Interviewer: The target is a DUF4136 domain-containing protein from Marinoscillum: MSNRISSPDKSSLFLLLFSFLFSCHPKVVDFVNTKSNFNAFDSYLVVNFKANQTDISEEGRKILSEIEQNIHLEMNRRAYRPINTNPDLVVRYELISNQAIKTQQNNYGYSPYSTFPSQSYITVKAVLESALLIEITDVKTKKLVWQASVDMDKYTKKSKQEEIIKDAVTNLFDTYLYRANSNTPDESLISAK

The starting design is a 63-residue minibinder: MKSISKDYIKFRIEFRARMSEIRGNPDNEEEELEIYKKGFKEYKKNKGKDEKYIDELIKKYLK

Computed backbone of the complex, before any changes:
Amino acid sequence: MSNRISSPDKSSLFLLLFSFLFSCHPKVVDFVNTKSNFNAFDSYLVVNFKANQTDISEEGRKILSEIEQNIHLEMNRRAYRPINTNPDLVVRYELISNQAIKTQQNNYGYSPYSTFPSQSYITVKAVLESALLIEITDVKTKKLVWQASVDMDKYTKKSKQEEIIKDAVTNLFDTYLYRANSNTPDESLISAK
Amino acid sequence: MKSISKDYIKFRIEFRARMSEIRGNPDNEEEELEIYKKGFKEYKKNKGKDEKYIDELIKKYLK
């Protein structure tokens, strides 16, 4: 009996069982560059894409701070250390709103001159109508190591902002299974459900 | 209440990965946003077709 029959049957059964067990599929979309030299990564810096925007409301600042705190928790859990100068990795996050997408679609594409209101557009309501995107880039090579996004409307039944943000960041990092200084993925990093 | 567009998120993920493979990431966020704006316009025109147009778009706008 050939090894081919055993291998395809096991792989097909696993895929079918996994799909059926998750009848409401997670909305996390991810990419991992497995060619990255994960063994060389130890330090990181967190940045907000569009961090130069002014007039962020107090509510918006709290939301962004909570995203960053949870990113730090997930990176620290993986034994990476934060550093301000010459990091191995940049961890960049972005909230992408429906308003930004509509502006990009409506005329000759997105125009910075048609502009979003910069003030107060980051609220809990706006977050629940957005997607959270997190990515990791290798500073030395400038190549993407990992990226993931989740549609925030899956958290509409949660009552607290802190829980919404924690769960979103946790769900994203469940797709990033690498520890500092190791090329071996560690599935024990996947959060309990 | 409307969820975020799945097409735009798919575009952002694919475009970002391809951009990284071809050149590495832009150093300038304003340049990066402009590339996404032009790229998503072309993505919508070519949805369901060969994705090599993304590589050509990246080569056109990156040095």

Where do they meet?

Designer: Binder helix 1 lies across the target's strands, meeting nonpolar V29, F31, I96, A131 and L144 and charged R92 and E94. The following loop reaches target K142, and helix 2 covers target F49. All structures and outcomes here come from computational prediction, not from measurement.

Interviewer: What does the first step, I13M/A17Q, do?

Designer: Predicted affinity increases, making this the running best. In helix 1, M13 keeps isoleucine's contacts with target V29 and Q147 and adds D30 and L133, though a backbone hydrogen bond to Q147 goes. Q17 stays against target F31 and hydrogen-bonds to Q147, which alanine's side chain cannot do. Longer reach may help at either position.

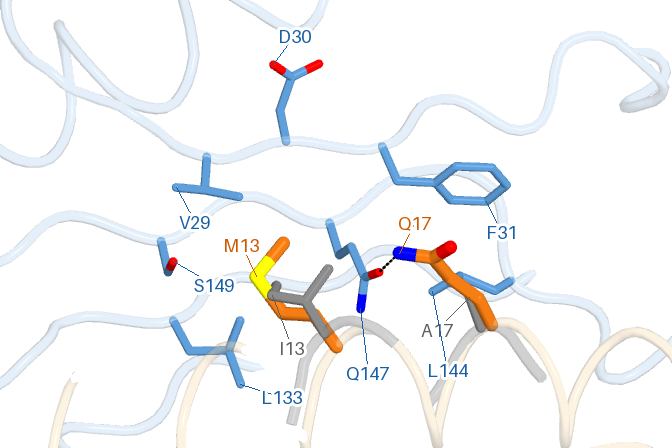
I13M/A17Q, with old side chains gray, new ones orange, and target residues including V29, F31 and Q147 blue. Dashes in these pictures mark polar contacts in a single prediction; the text goes by what most predictions agree on, which may be fewer bonds.

Interviewer: And I4P/Q17L/E29I/E32R?

Designer: It ranks far lower. In a shifted pose, P4 meets target I96, S97 and S130, where I4 only grazed N98 and I101. But L17 loses the hydrogen bond to target Q147, and helix 2 positions 29 and 32 both leave target F49. Reversing the charge at 32 also removes a salt bridge to target R92, plausibly replacing attraction with repulsion.

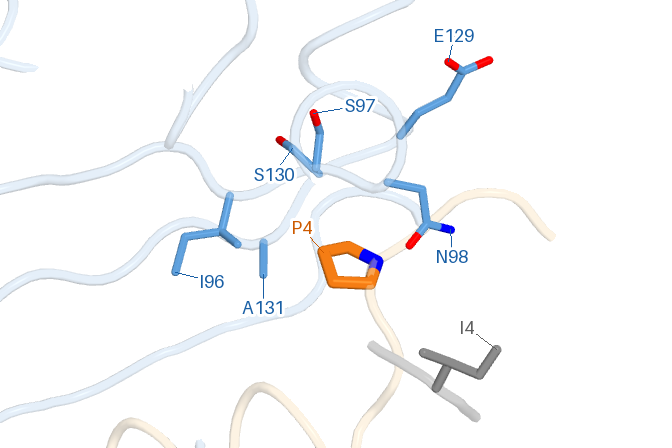
I4P near target I96, S97 and S130, with the old binder overlaid on the new pose.

Interviewer: How about M1W/S20P?

Designer: The pair is predicted to be severely damaging. The binder shifts, and its first residue trades target E129 for I101. S20 in helix 1 hydrogen-bonds to target K143 and L144, whereas proline only brushes K142 and K143. Proline lacks both a hydroxyl and a backbone NH, so it may undo this anchor and strain the helix.

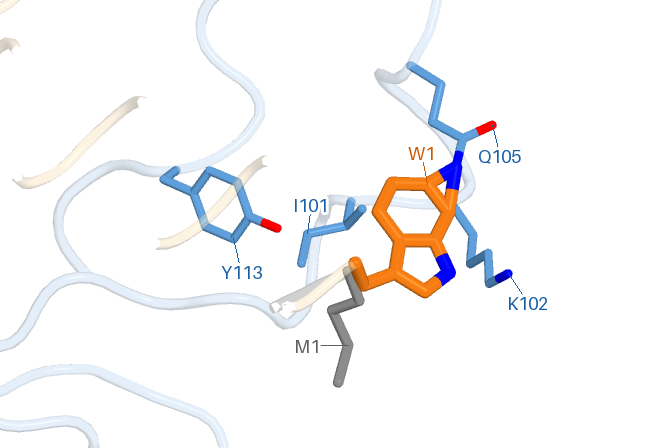
M1W near target I101 and K102, with the old binder overlaid on the new pose.

Interviewer: What comes of S5L/E21D/P26V/E29P?

Designer: It ranks higher and becomes the running best. In helix 1, S5 hardly reaches target N98, while leucine settles among I96, N98, S130 and A131. P29 keeps target F49 but gives up glutamate's hydrogen bond to the K50 backbone. Neither D21 nor V26 holds a contact. Filling a partly nonpolar patch with leucine is the likeliest benefit, though it is not isolated.

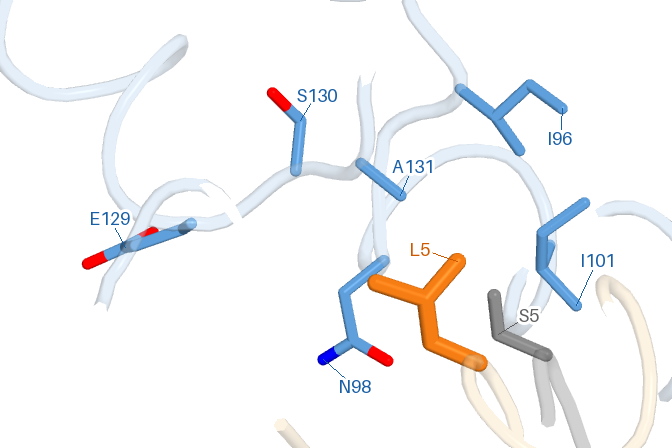
S5L beside target I96, N98, S130 and A131.

Interviewer: What about R16Q/Q17D/E32F/K41F?

Designer: Predicted affinity decreases sharply. The binder cannot be placed reliably, so its new contacts are unknown. In the running best, R16 hydrogen-bonds to target T137, Q17 to target Q147, and E32 pairs with target R92, while K41 is peripheral. Disturbing those polar links together may be too much.

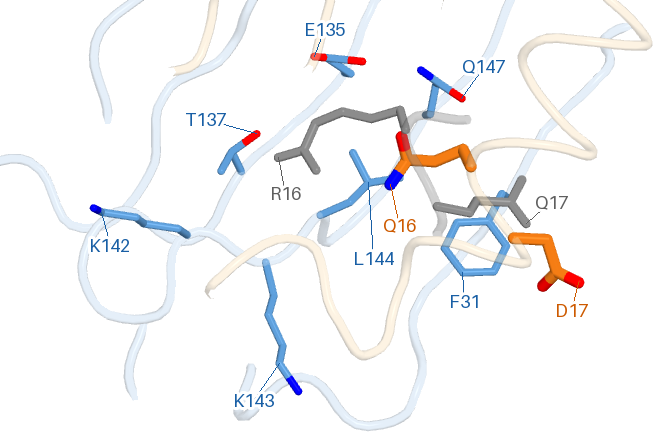
R16Q/Q17D with target F31, T137, L144 and Q147.

Interviewer: And I9N/E32D/K44I?

Designer: The predicted effect is strongly negative. I9 in helix 1 rests on target I96 and A131, and polar asparagine exchanges those for a hydrogen bond to S149. D32 keeps its charge but loses target F49 and R92, suggesting that glutamate's length matters too. In helix 2, I44 cannot keep lysine's hydrogen bond to target Q105.

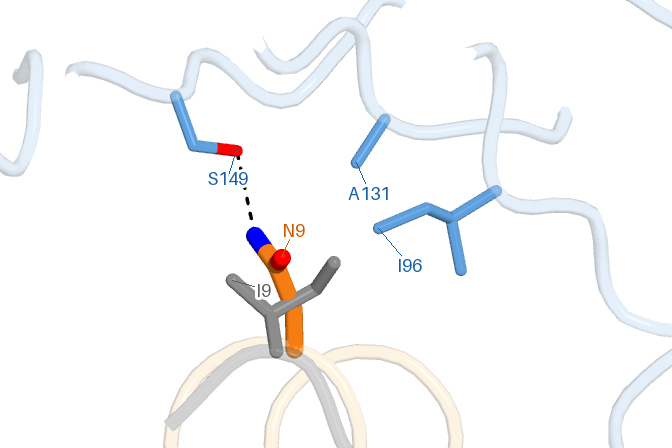
I9N with target I96, A131 and S149.

Interviewer: How does Y8M/I9Q/D27E fare?

Designer: It ranks far worse, with a shifted pose. M8 retains target I101 but loses I96, and Q9 leaves target I96 and A131 to hydrogen-bond with S149. Again, that bond seems a poor exchange for nonpolar contact. In the loop, E27 switches its salt bridge from target K142 to R92, landing near the like charge of E135.

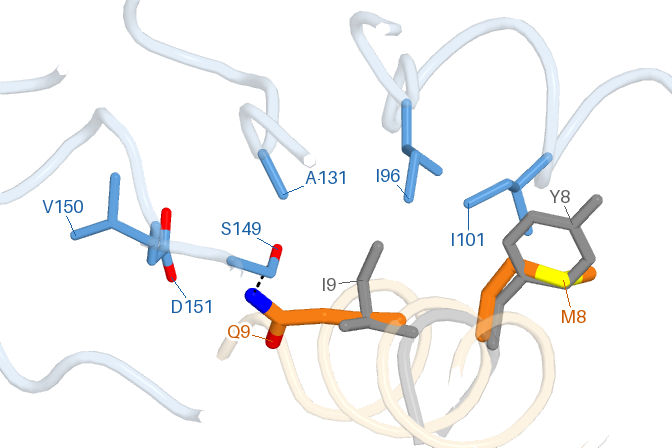
Y8M/I9Q with target I96, I101, A131 and S149.

Interviewer: What happens with K2S/I35A/D50S?

Designer: This step is predicted to be advantageous and becomes the running best. Near the binder's N-terminus, K2 lies against target N98, close to positively charged K102. Serine removes that likely repulsion and hydrogen-bonds to N98. Position 35 in helix 2 and loop position 50 have no stable target contact before or after, though they could contribute indirectly.

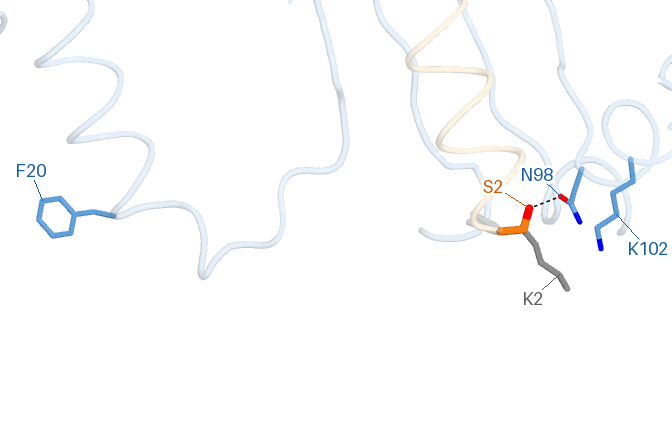
K2S beside target N98 and K102.

Interviewer: And L5K/I9V/M13I/Q17P?

Designer: It ranks much lower, and no dependable arrangement emerges. All the substitutions fall on helix 1's binding face. Lysine brings charge where leucine met target I96, valine shortens position 9, and I13 replaces the methionine reaching target D30. P17 removes the amide bonded to target Q147 and may kink the helix. Their effects cannot be separated.

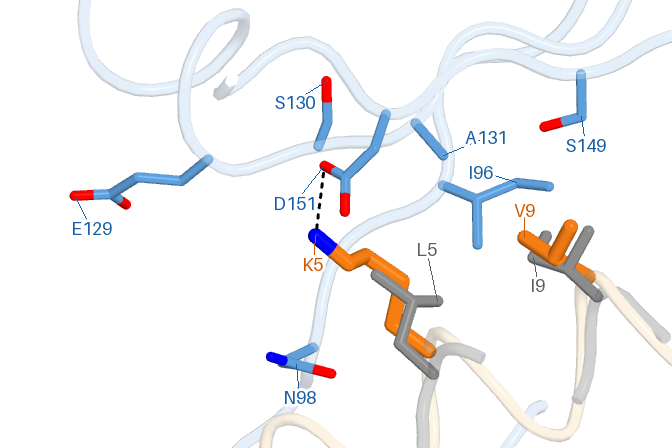
L5K/I9V with target I96, N98, S130 and A131.

Interviewer: What about M13L/Q17R/L33I/K41A?

Designer: These are predicted to be tolerated, ranking about level, so the running best stays. L13 keeps target V29 and Q147 while losing D30. R17, long and polar like glutamine, preserves the contact with target F31 and the hydrogen bond to Q147. In helix 2, I33 keeps target F49 but loses K50 and Y113, and A41 gives up only glancing contacts.

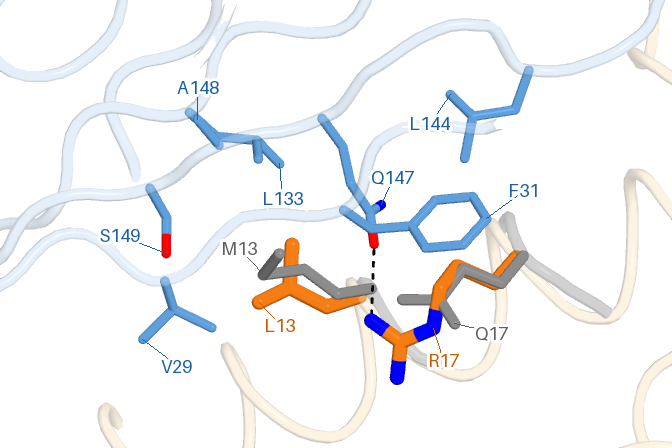
M13L/Q17R with target V29, F31 and Q147.

Interviewer: How does R12K/N25L/E32N compare?

Designer: Predicted affinity decreases, and the pose moves. K12 in helix 1 still pairs with target E94. Loop residue L25 keeps the backbone hydrogen bond to target K142, which needs no particular side chain. The clearest loss is at 32, where shorter, neutral asparagine holds neither target F49 nor R92.

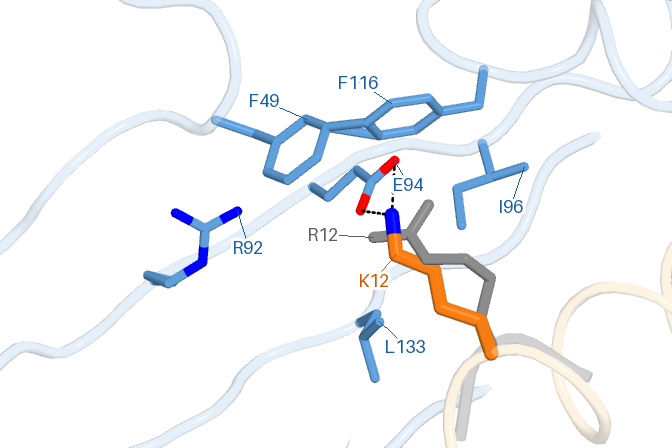
R12K with target F49, R92 and E94.

Interviewer: And R12K/L33I/K41R?

Designer: The predicted effect is heavily negative. K12 keeps the salt bridge to target E94 and adds L133, but the binder shifts, I33 leaves target F49, K50 and Y113, and R41 finds no lasting partner. L33I was tolerated earlier, when it kept target F49, so the combination may be what loosens helix 2.

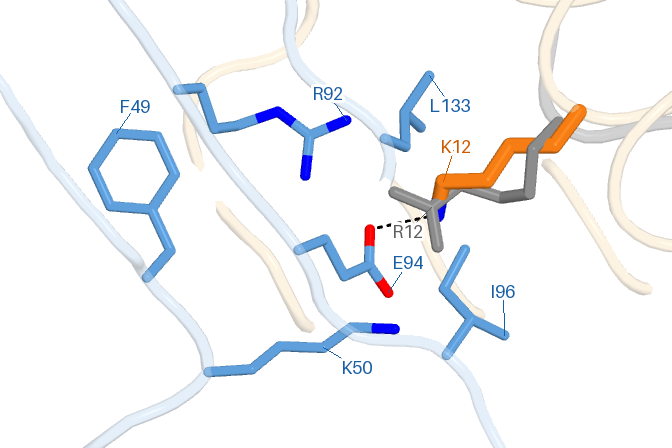
R12K with target R92, E94 and L133.

Interviewer: What does Y8V/I9V/K41R do?

Designer: It ranks far worse. In an altered pose, V8 keeps target I101 and gains T115 but loses I96, while V9 only skims target I96, A131 and S149. R41 drops lysine's faint contacts. Shrinking neighboring side chains together probably leaves target I96 poorly covered.

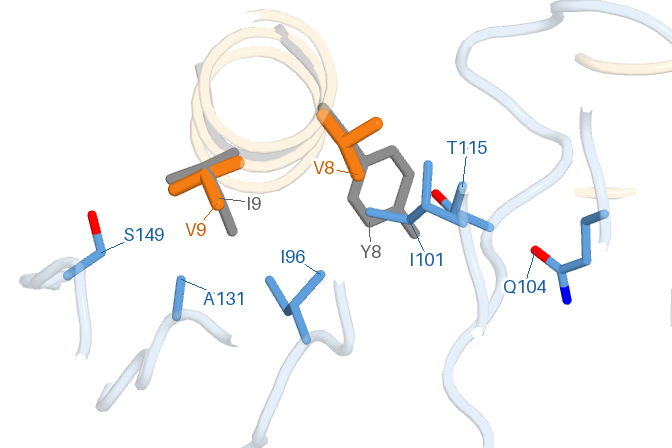
Y8V/I9V with target I96, I101, T115 and A131.

Interviewer: And I9P/R16Q/Q17R/E32D?

Designer: This is predicted to be very damaging, with no trustworthy placement to inspect. Proline may distort helix 1 where I9 met target I96 and A131. Q16 may fall short of arginine's target partners T137 and L144, and D32 previously lost target R92. Q17R appeared in a tolerated step, so it is less suspect.

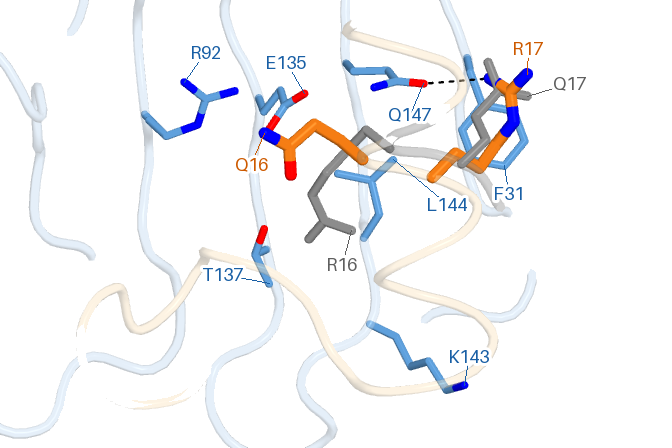
R16Q/Q17R with target F31, T137, L144 and Q147.

Interviewer: How about I9V/N25L?

Designer: Predicted affinity is essentially unchanged, and the running best stands. Valine has a lighter hold than isoleucine on target I96 and A131. L25 keeps target T137 and the backbone bond to K142, and adds nonpolar contact with L144. Either both substitutions are mild or they offset each other.

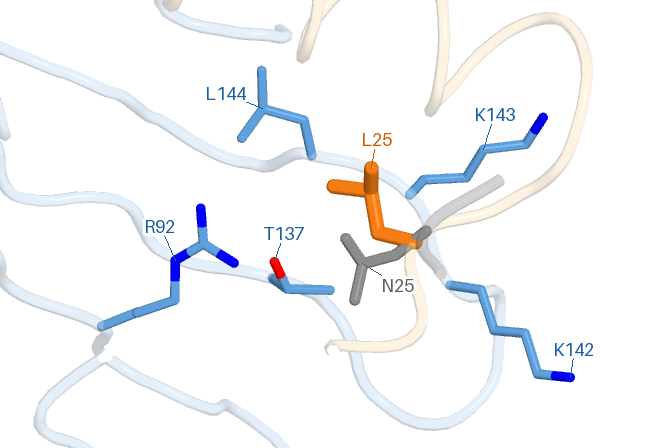
N25L with target T137, K142 and L144.

Interviewer: What about I9V/R12K?

Designer: It ranks lower. V9 keeps target I96 but loses A131, while K12, like arginine, pairs with target E94 near R92. Since I9V was tolerated alongside N25L, and every step containing R12K ranks worse, suspicion falls on lysine. Its contacts do not explain why.

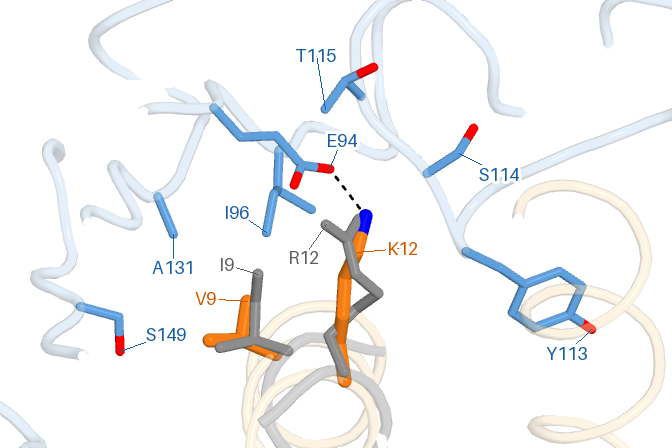
I9V/R12K with target E94, I96 and A131.

Interviewer: Which design is best overall?

Designer: The one carrying I13M/A17Q, S5L/E21D/P26V/E29P and K2S/I35A/D50S. It ranks far higher than the start, with a confidently predicted interface: MSSILKDYIKFRMEFRQRMSDIRGNVDNPEEELEAYKKGFKEYKKNKGKSEKYIDELIKKYLK

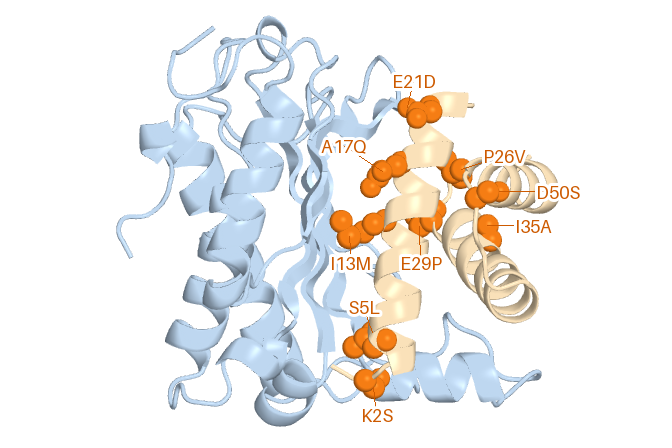
The final complex, with the target pale blue, the binder pale orange and side chains that differ from the start as orange spheres.

Interviewer: What does this target want from a binder?

Designer: The predictions favor substantial hydrophobic side chains along helix 1: L5, Y8 and I9 around target I96, and methionine or leucine at 13 against target V29. Polar links surround them: S2 to target N98, R12 to target E94, R16 to target T137, glutamine or arginine at 17 to target Q147, and S20 to the backbone of target L144. The loop holds target K142 through D27 and the backbone at 25. On helix 2, they favor P29 and L33 against target F49, with E32 long enough to reach target R92.

They disfavor polar residues at 9, shrinking 8 and 9 together, lysine at 12, replacing E32, and proline in helix 1. Because substitutions always came in groups, each single-position preference remains an inference.